The target is an FeS cluster biogenesis domain-containing protein from Paenibacillus: MVIQVTETAKKHIESLAGSESAIIRLAYDSEGCGCGVNGLPALWIVSAKEADDVEIQSHHLHFIIHRLQAVFFEEQLYLDSEKNYPSFRLSGDGQLYGQNIRLVDKR

The starting design is a 70-residue minibinder: SRELRIALRRARKIYARAKRLLQEEKRDYAREKREKGLSRGEQREIERAMRMAAAFIERKRREVEALAAQ

Predicted starting complex, target first:
Amino acid sequence: MVIQVTETAKKHIESLAGSESAIIRLAYDSEGCGCGVNGLPALWIVSAKEADDVEIQSHHLHFIIHRLQAVFFEEQLYLDSEKNYPSFRLSGDGQLYGQNIRLVDKR
Amino acid sequence: SRELRIALRRARKIYARAKRLLQEEKRDYAREKREKGLSRGEQREIERAMRMAAAFIERKRREVEALAAQ
Repeated sequence: MVIQVTETAKKHIESLAGSESAIIRLAYDSEGCGCGVNGLPALWIVSAKEADDVEIQSHHLHFIIHRLQAVFFEEQLYLDSEKNYPSFRLSGDGQLYGQNIRLVDKR
Repeated sequence: SRELRIALRRARKIYARAKRLLQEEKRDYAREKREKGLSRGEQREIERAMRMAAAFIERKRREVEALAAQ
């Protein structure tokens, strides 16, 4: 599983996390919608990798995902953000997983 | 059309990957139960996550069939 992060998204994450070495969890949040099984992607800054987490390969930062949530995403992912605001967009090859994603500090 | 062929190839790829990952997880879960002993809470959580994955796989299977019929 691979995530390609734009320079803009990298800078926003580093600024919000206060570090180039922050651990970012990609989560599949199924809360909030009472009508279906559809979840939304979420981005969390976390303190540590846990036993059920696996690495998402990236050139920048440190991305993890729960091994059972990896099912919901494509092998190749792309993370971008707005130029002047830390609002993120997650996509795959021709699919949009989510936009206006906030990075939430869970440390 | 070209758009349909691209969509079908993507859907098949997602379906195949998701099936492989769930099969791997089922094997790993059986091993972990046998070797480490899992709490009832841990077992319920893993089994719920596997049911969500199975539901996603079934939705993708239907999508592949629908695209292939066009």

Two binder helices face a site built around the target's helical residues Arg67, Leu68, Ala70, Val71 and Phe72, with loops on either side. Every structure and binding outcome here is a prediction, with no measurement behind it. Each mutant is compared with the reference, the best design so far, which at first is the starting design. A substitution is carried forward only if it improves on the reference.

## Mutant 1: A53V

Does the A53V mutant bind less well than the reference?

Result: Yes, it is predicted to bind less well. Ala53, on the binder's second helix, rests against target Val71. With valine, the binder cannot be placed reliably, which suggests little room for a branched side chain.

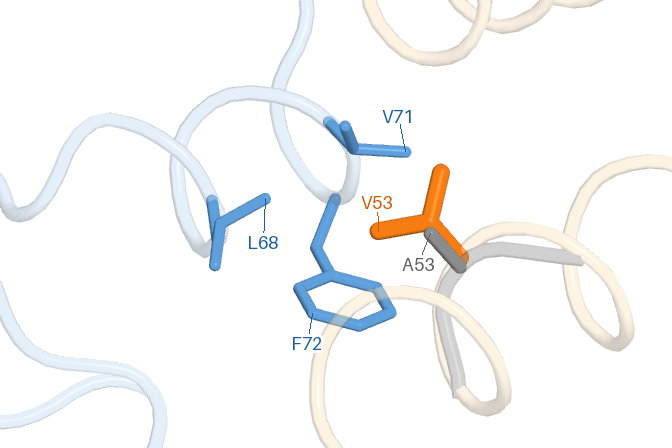
A53V laid onto the reference pose, with the old side chain gray, the new one orange, and target Leu68, Val71 and Phe72 blue. Each close-up shows one of several predicted models, with close polar atoms joined by dashes; the discussion ignores those that don't recur across predictions.

## Mutant 2: R17V

Is R17V likely to make the binder stickier?

Result: No, it is expected to be far less sticky. Arg17, on the binder's first helix, hydrogen-bonds to the target backbone at Ala70 and Phe73 and forms a salt bridge with target Glu75. Valine's side chain can do neither, probably explaining why no dependable binding mode emerges.

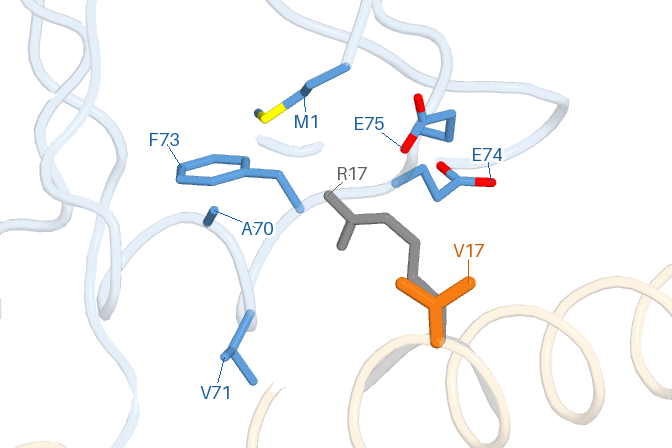
R17V laid onto the reference pose, near target Ala70, Phe73 and Glu75.

## Mutant 3: R17H

Would R17H compromise the binder's hold?

Result: Yes, the modelled hold is much weaker. Histidine can form hydrogen bonds, but it is short and mostly uncharged, so it presumably cannot replace arginine's links to the target backbone and Glu75. The binder's placement becomes uncertain.

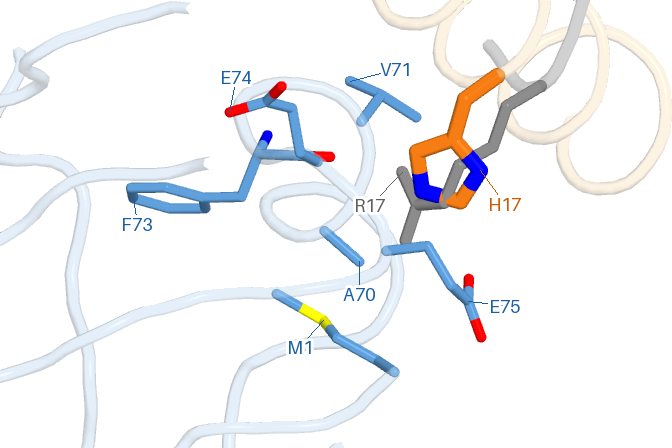
R17H with target Ala70, Phe73 and Glu75.

## Mutant 4: I46W

Does the I46W mutant bind less well than the reference?

Result: Yes, predicted binding is far poorer. Ile46, on the binder's second helix, only grazes target Leu68. Tryptophan's double ring may be too bulky here, though there is no trustworthy pose to confirm a clash.

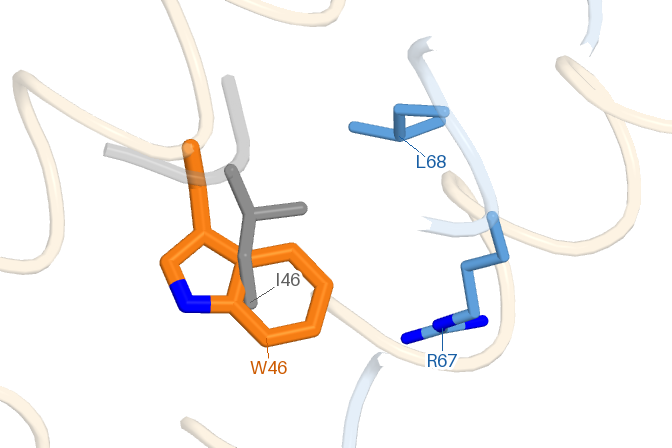
I46W beside target Arg67 and Leu68.

## Mutant 5: A18E

Is A18E likely to strengthen binding?

Result: No, computed binding drops sharply. Ala18, on the binder's first helix, lies just within reach of target Val71. Glutamate brings bulk and charge toward that nonpolar side chain, and either might explain why the mutant finds no convincing position.

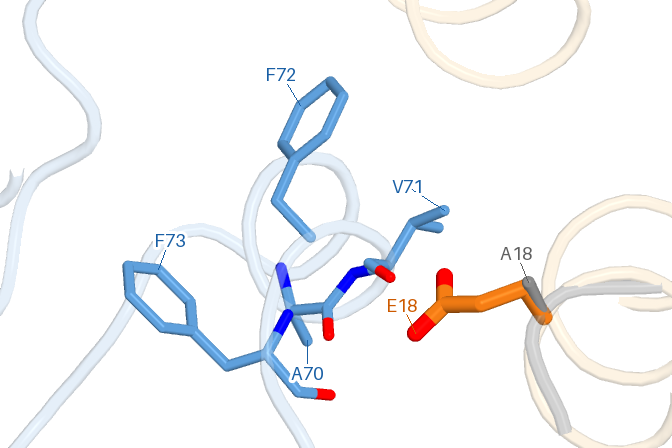
A18E laid onto the reference pose, near target Ala70, Val71, Phe72 and Phe73.

## Mutant 6: R10Q

Would R10Q loosen the binder's grip?

Result: Unlikely; the predicted grip stays about the same, and the reference stands. Arg10, on the binder's first helix, lies against target Asp93 and hydrogen-bonds to its backbone. Glutamine merely brushes target Glu74 and Gly94, so the Asp93 contacts appear dispensable.

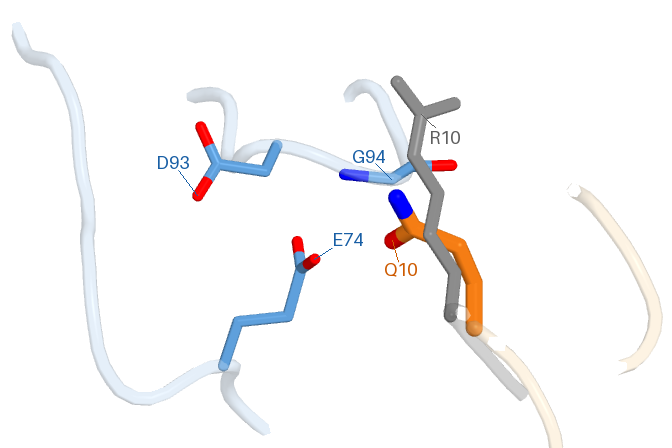
R10Q with target Glu74, Asp93 and Gly94.

## Mutant 7: A18I

Does the A18I mutant bind more weakly than the reference?

Result: Yes, it is modelled to bind far more weakly. Alanine's light touch on target Val71 gives way to an unreliable pose. Since nonpolar isoleucine fails as glutamate does, size is the likelier problem at binder position 18.

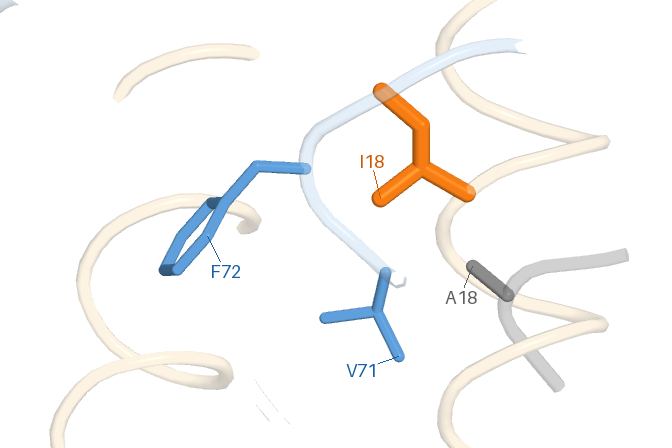
A18I beside target Val71 and Phe72.

## Mutant 8: R17K

Is R17K likely to make the binder stickier?

Result: No, it is predicted to be much less sticky. Lysine keeps the positive charge, yet no credible complex results. Charge alone therefore seems insufficient: arginine's broad guanidinium group can donate several hydrogen bonds, engaging the target backbone and Glu75 together.

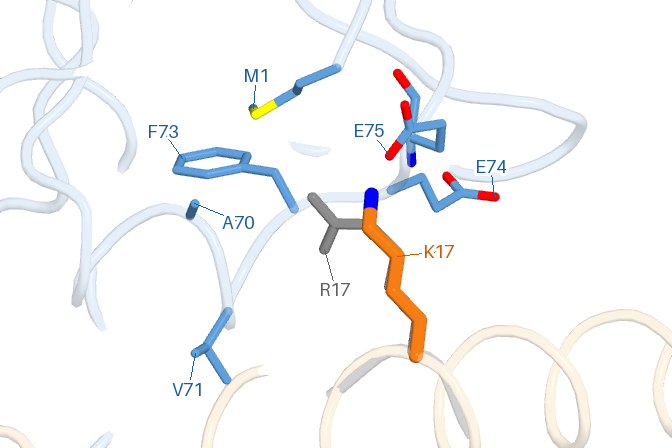
R17K laid onto the reference pose, near target Ala70, Phe73 and Glu75.

## Mutant 9: A53M

Would A53M compromise the hold on the target?

Result: Yes, the computed hold suffers severely. Methionine is flexible and unbranched, but like valine it leaves the binder without a reliable position. The space against target Val71 apparently suits something as small as alanine.

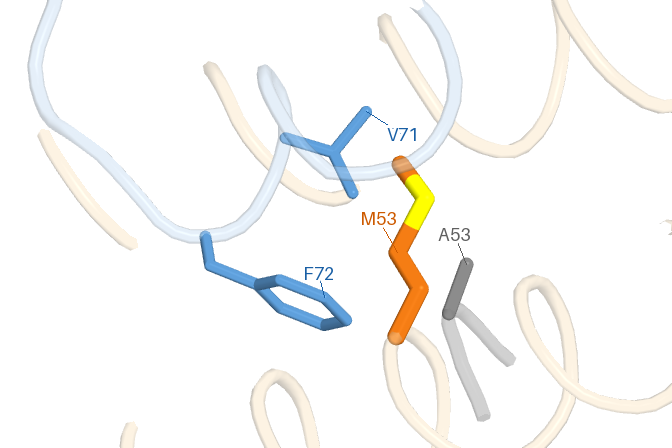
A53M beside target Val71 and Phe72.

## Mutant 10: F56H

Does the F56H mutant bind less well than the reference?

Result: No, it is predicted to bind better, and it becomes the reference. Phe56, on the binder's second helix, sits against target Val71 and Phe72. Histidine's smaller, more polar ring meets the same pair, so the contacts do not explain the gain.

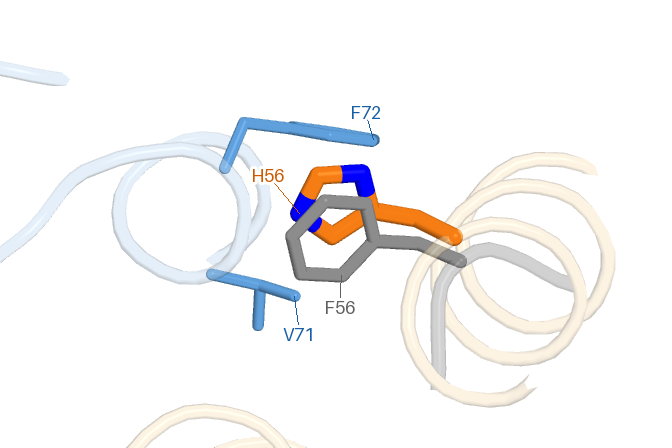
F56H with target Val71 and Phe72.

## Mutant 11: R10N

Is R10N likely to strengthen binding?

Result: Yes, stronger binding is expected, and R10N joins F56H in the reference. Asparagine gives up arginine's contacts with target Asp93 and settles against target Gly94, while binder Ile46 now packs against target Leu68. Since glutamine brings no gain, asparagine's shorter reach may fit this loop better.

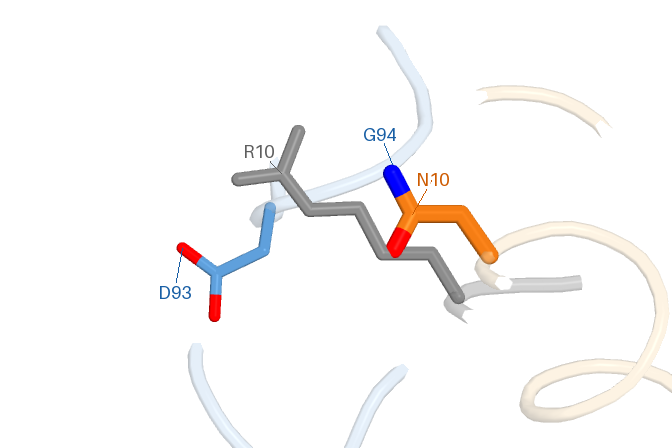
R10N beside target Asp93 and Gly94.

## Mutant 12: A49E

Would A49E loosen the binder's grip?

Result: Yes, the predicted grip weakens. Ala49, on the binder's second helix, contacts target Leu68. Glutamate does too, but binder Ile46 loses its packing there. A longer, charged side chain may be a poor neighbour for this leucine.

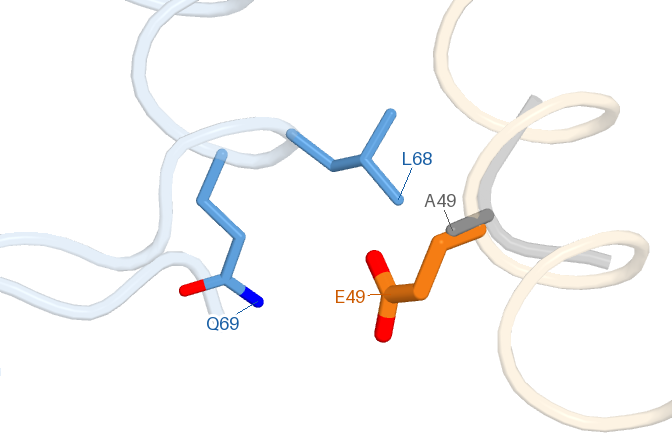
A49E with target Leu68 and Gln69.

## Mutant 13: L21I

Does the L21I mutant bind less well than the reference?

Result: Yes, modelled binding is far worse. Leu21, on the binder's first helix, presses against target Ala70 and Val71. Isoleucine keeps both partners, but binder Ile46 no longer packs against target Leu68. Branching closer to the backbone may disturb how the helices sit.

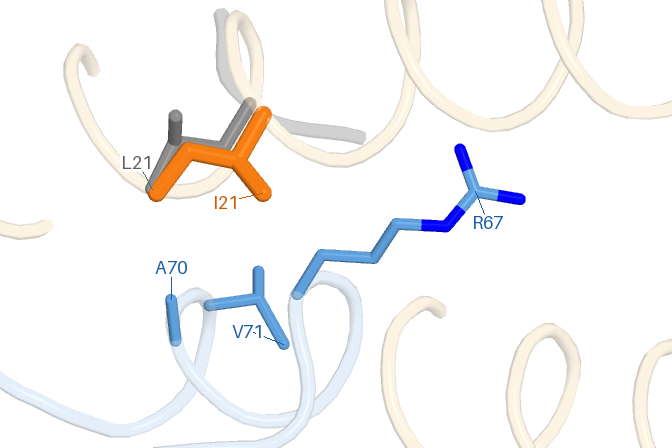
L21I with target Arg67, Ala70 and Val71.

## Mutant 14: R59L

Is R59L likely to make the binder stickier?

Result: No, predicted binding is about unchanged, so arginine stays. Arg59, on the binder's second helix, skims target Tyr28, Gly36, Val37 and Asn38. Leucine makes a firmer nonpolar contact with Val37, apparently an even trade.

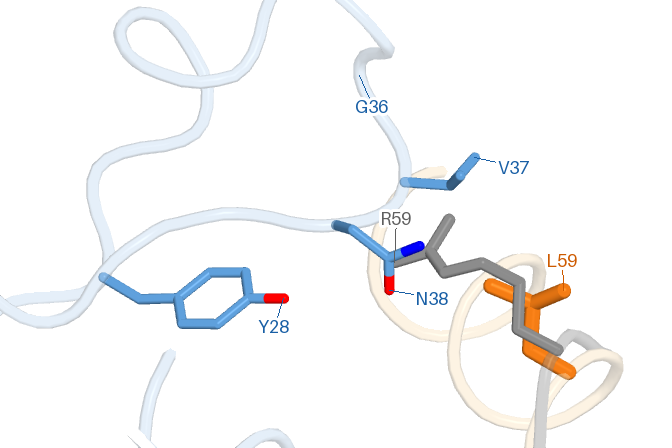
R59L with target Tyr28, Gly36, Val37 and Asn38.

## Mutant 15: E25Q

Would E25Q compromise the binder's hold?

Result: Unlikely; the hold is predicted to tighten, and E25Q enters the reference. Glu25, on the binder's first helix, touches target Arg67 and Leu68 and forms a salt bridge with the arginine. Glutamine gives up that bridge, stays against Leu68 and hydrogen-bonds to its backbone. An amide can donate a hydrogen bond where a carboxylate cannot, which may account for the gain.

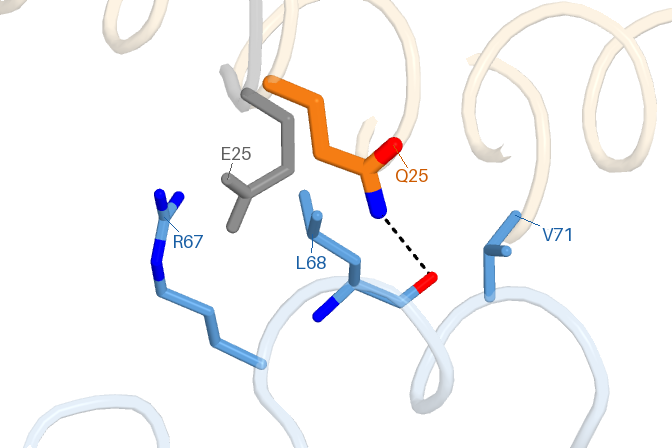
E25Q with target Arg67, Leu68 and Val71.

## Mutant 16: L21F

Does the L21F mutant bind more weakly than the reference?

Result: Yes, computed binding is weaker. Phenylalanine keeps leucine's contacts with target Ala70 and Val71, yet binder Ile46 again loses its packing against target Leu68. With two nonpolar replacements falling short, shape seems to matter here.

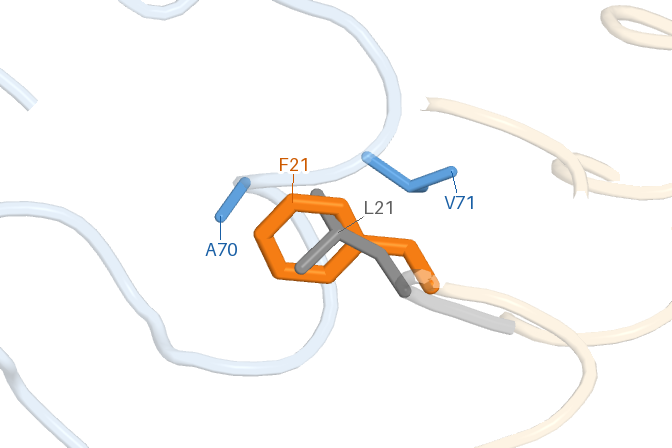
L21F beside target Ala70 and Val71.

## Mutant 17: I46A

Is I46A likely to strengthen binding?

Result: No, binding is expected to stay about level, and isoleucine remains. Alanine scarcely reaches target Leu68, against which binder Ile46 packs. That contact thus seems to add little, and its loss in earlier mutants may be a symptom of poor fit more than a cause.

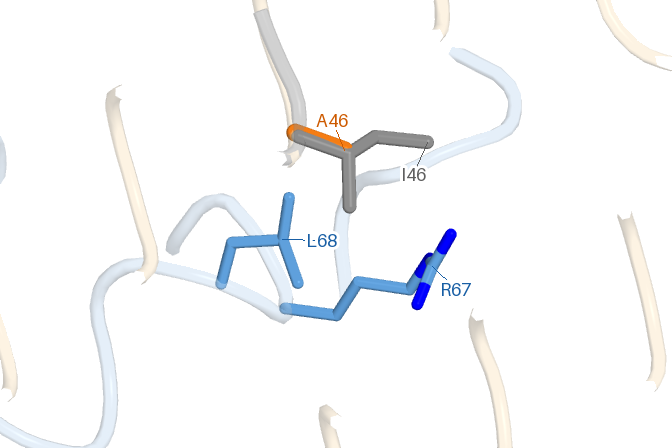
I46A beside target Arg67 and Leu68.

## Mutant 18: R17L

Would R17L loosen the binder's grip?

Result: Yes, the predicted grip weakens greatly. Leucine loses arginine's hydrogen bonds and salt bridge and finds no lasting partner on the target. The binder shifts, and its Met52 loses contact with target Tyr28, Val37 and Phe72, suggesting that binder Arg17 helps position both helices.

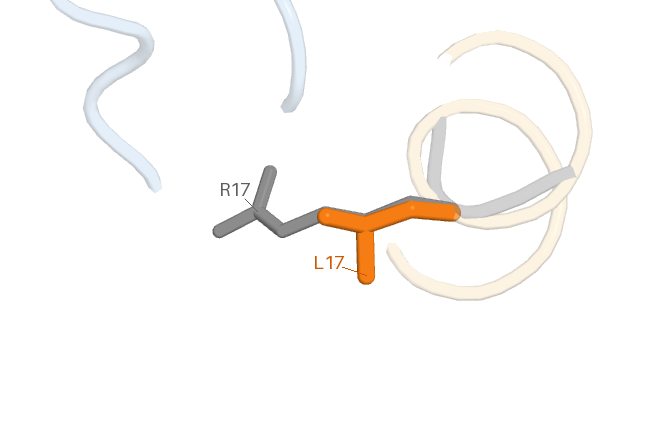
R17L, with the reference binder laid onto the mutant's pose and no target residue near enough to draw.

## What the target wants

The best design overall carries F56H, R10N and E25Q, and is predicted to bind far better than the start: SRELRIALRNARKIYARAKRLLQEQKRDYAREKREKGLSRGEQREIERAMRMAAAHIERKRREVEALAAQ

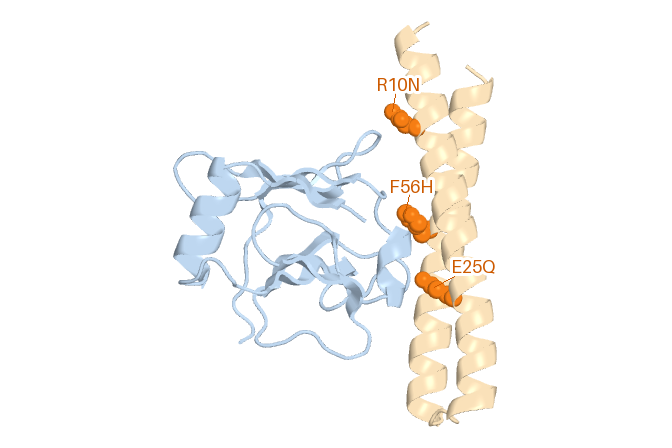
The final complex, with the target pale blue, the binder pale orange and the side chains changed by R10N, E25Q and F56H as orange spheres.

The predictions favor arginine at binder position 17, tied to the target's Ala70 and Phe73 backbone and to Glu75. Valine, histidine, lysine and leucine all fall far short. Around target Val71, they favor a close nonpolar fit, with alanine at binder positions 18 and 53 and leucine at 21.

Elsewhere they favor modestly sized polar side chains: binder Asn10 against target Gly94, binder Gln25 bonded to the backbone of target Leu68, and binder His56 against target Phe72. The final model also has binder Glu32 pairing with target Arg67, binder Lys60 hydrogen-bonding to target Gln95, and binder Met52 packing broadly, though no mutant tests these positions.

Alanine at binder position 46 and leucine at 59 appear tolerated. The predictions argue against replacing Arg17, enlarging Ala18 or Ala53, reshaping Leu21, and placing tryptophan at 46 or glutamate at 49 in the binder.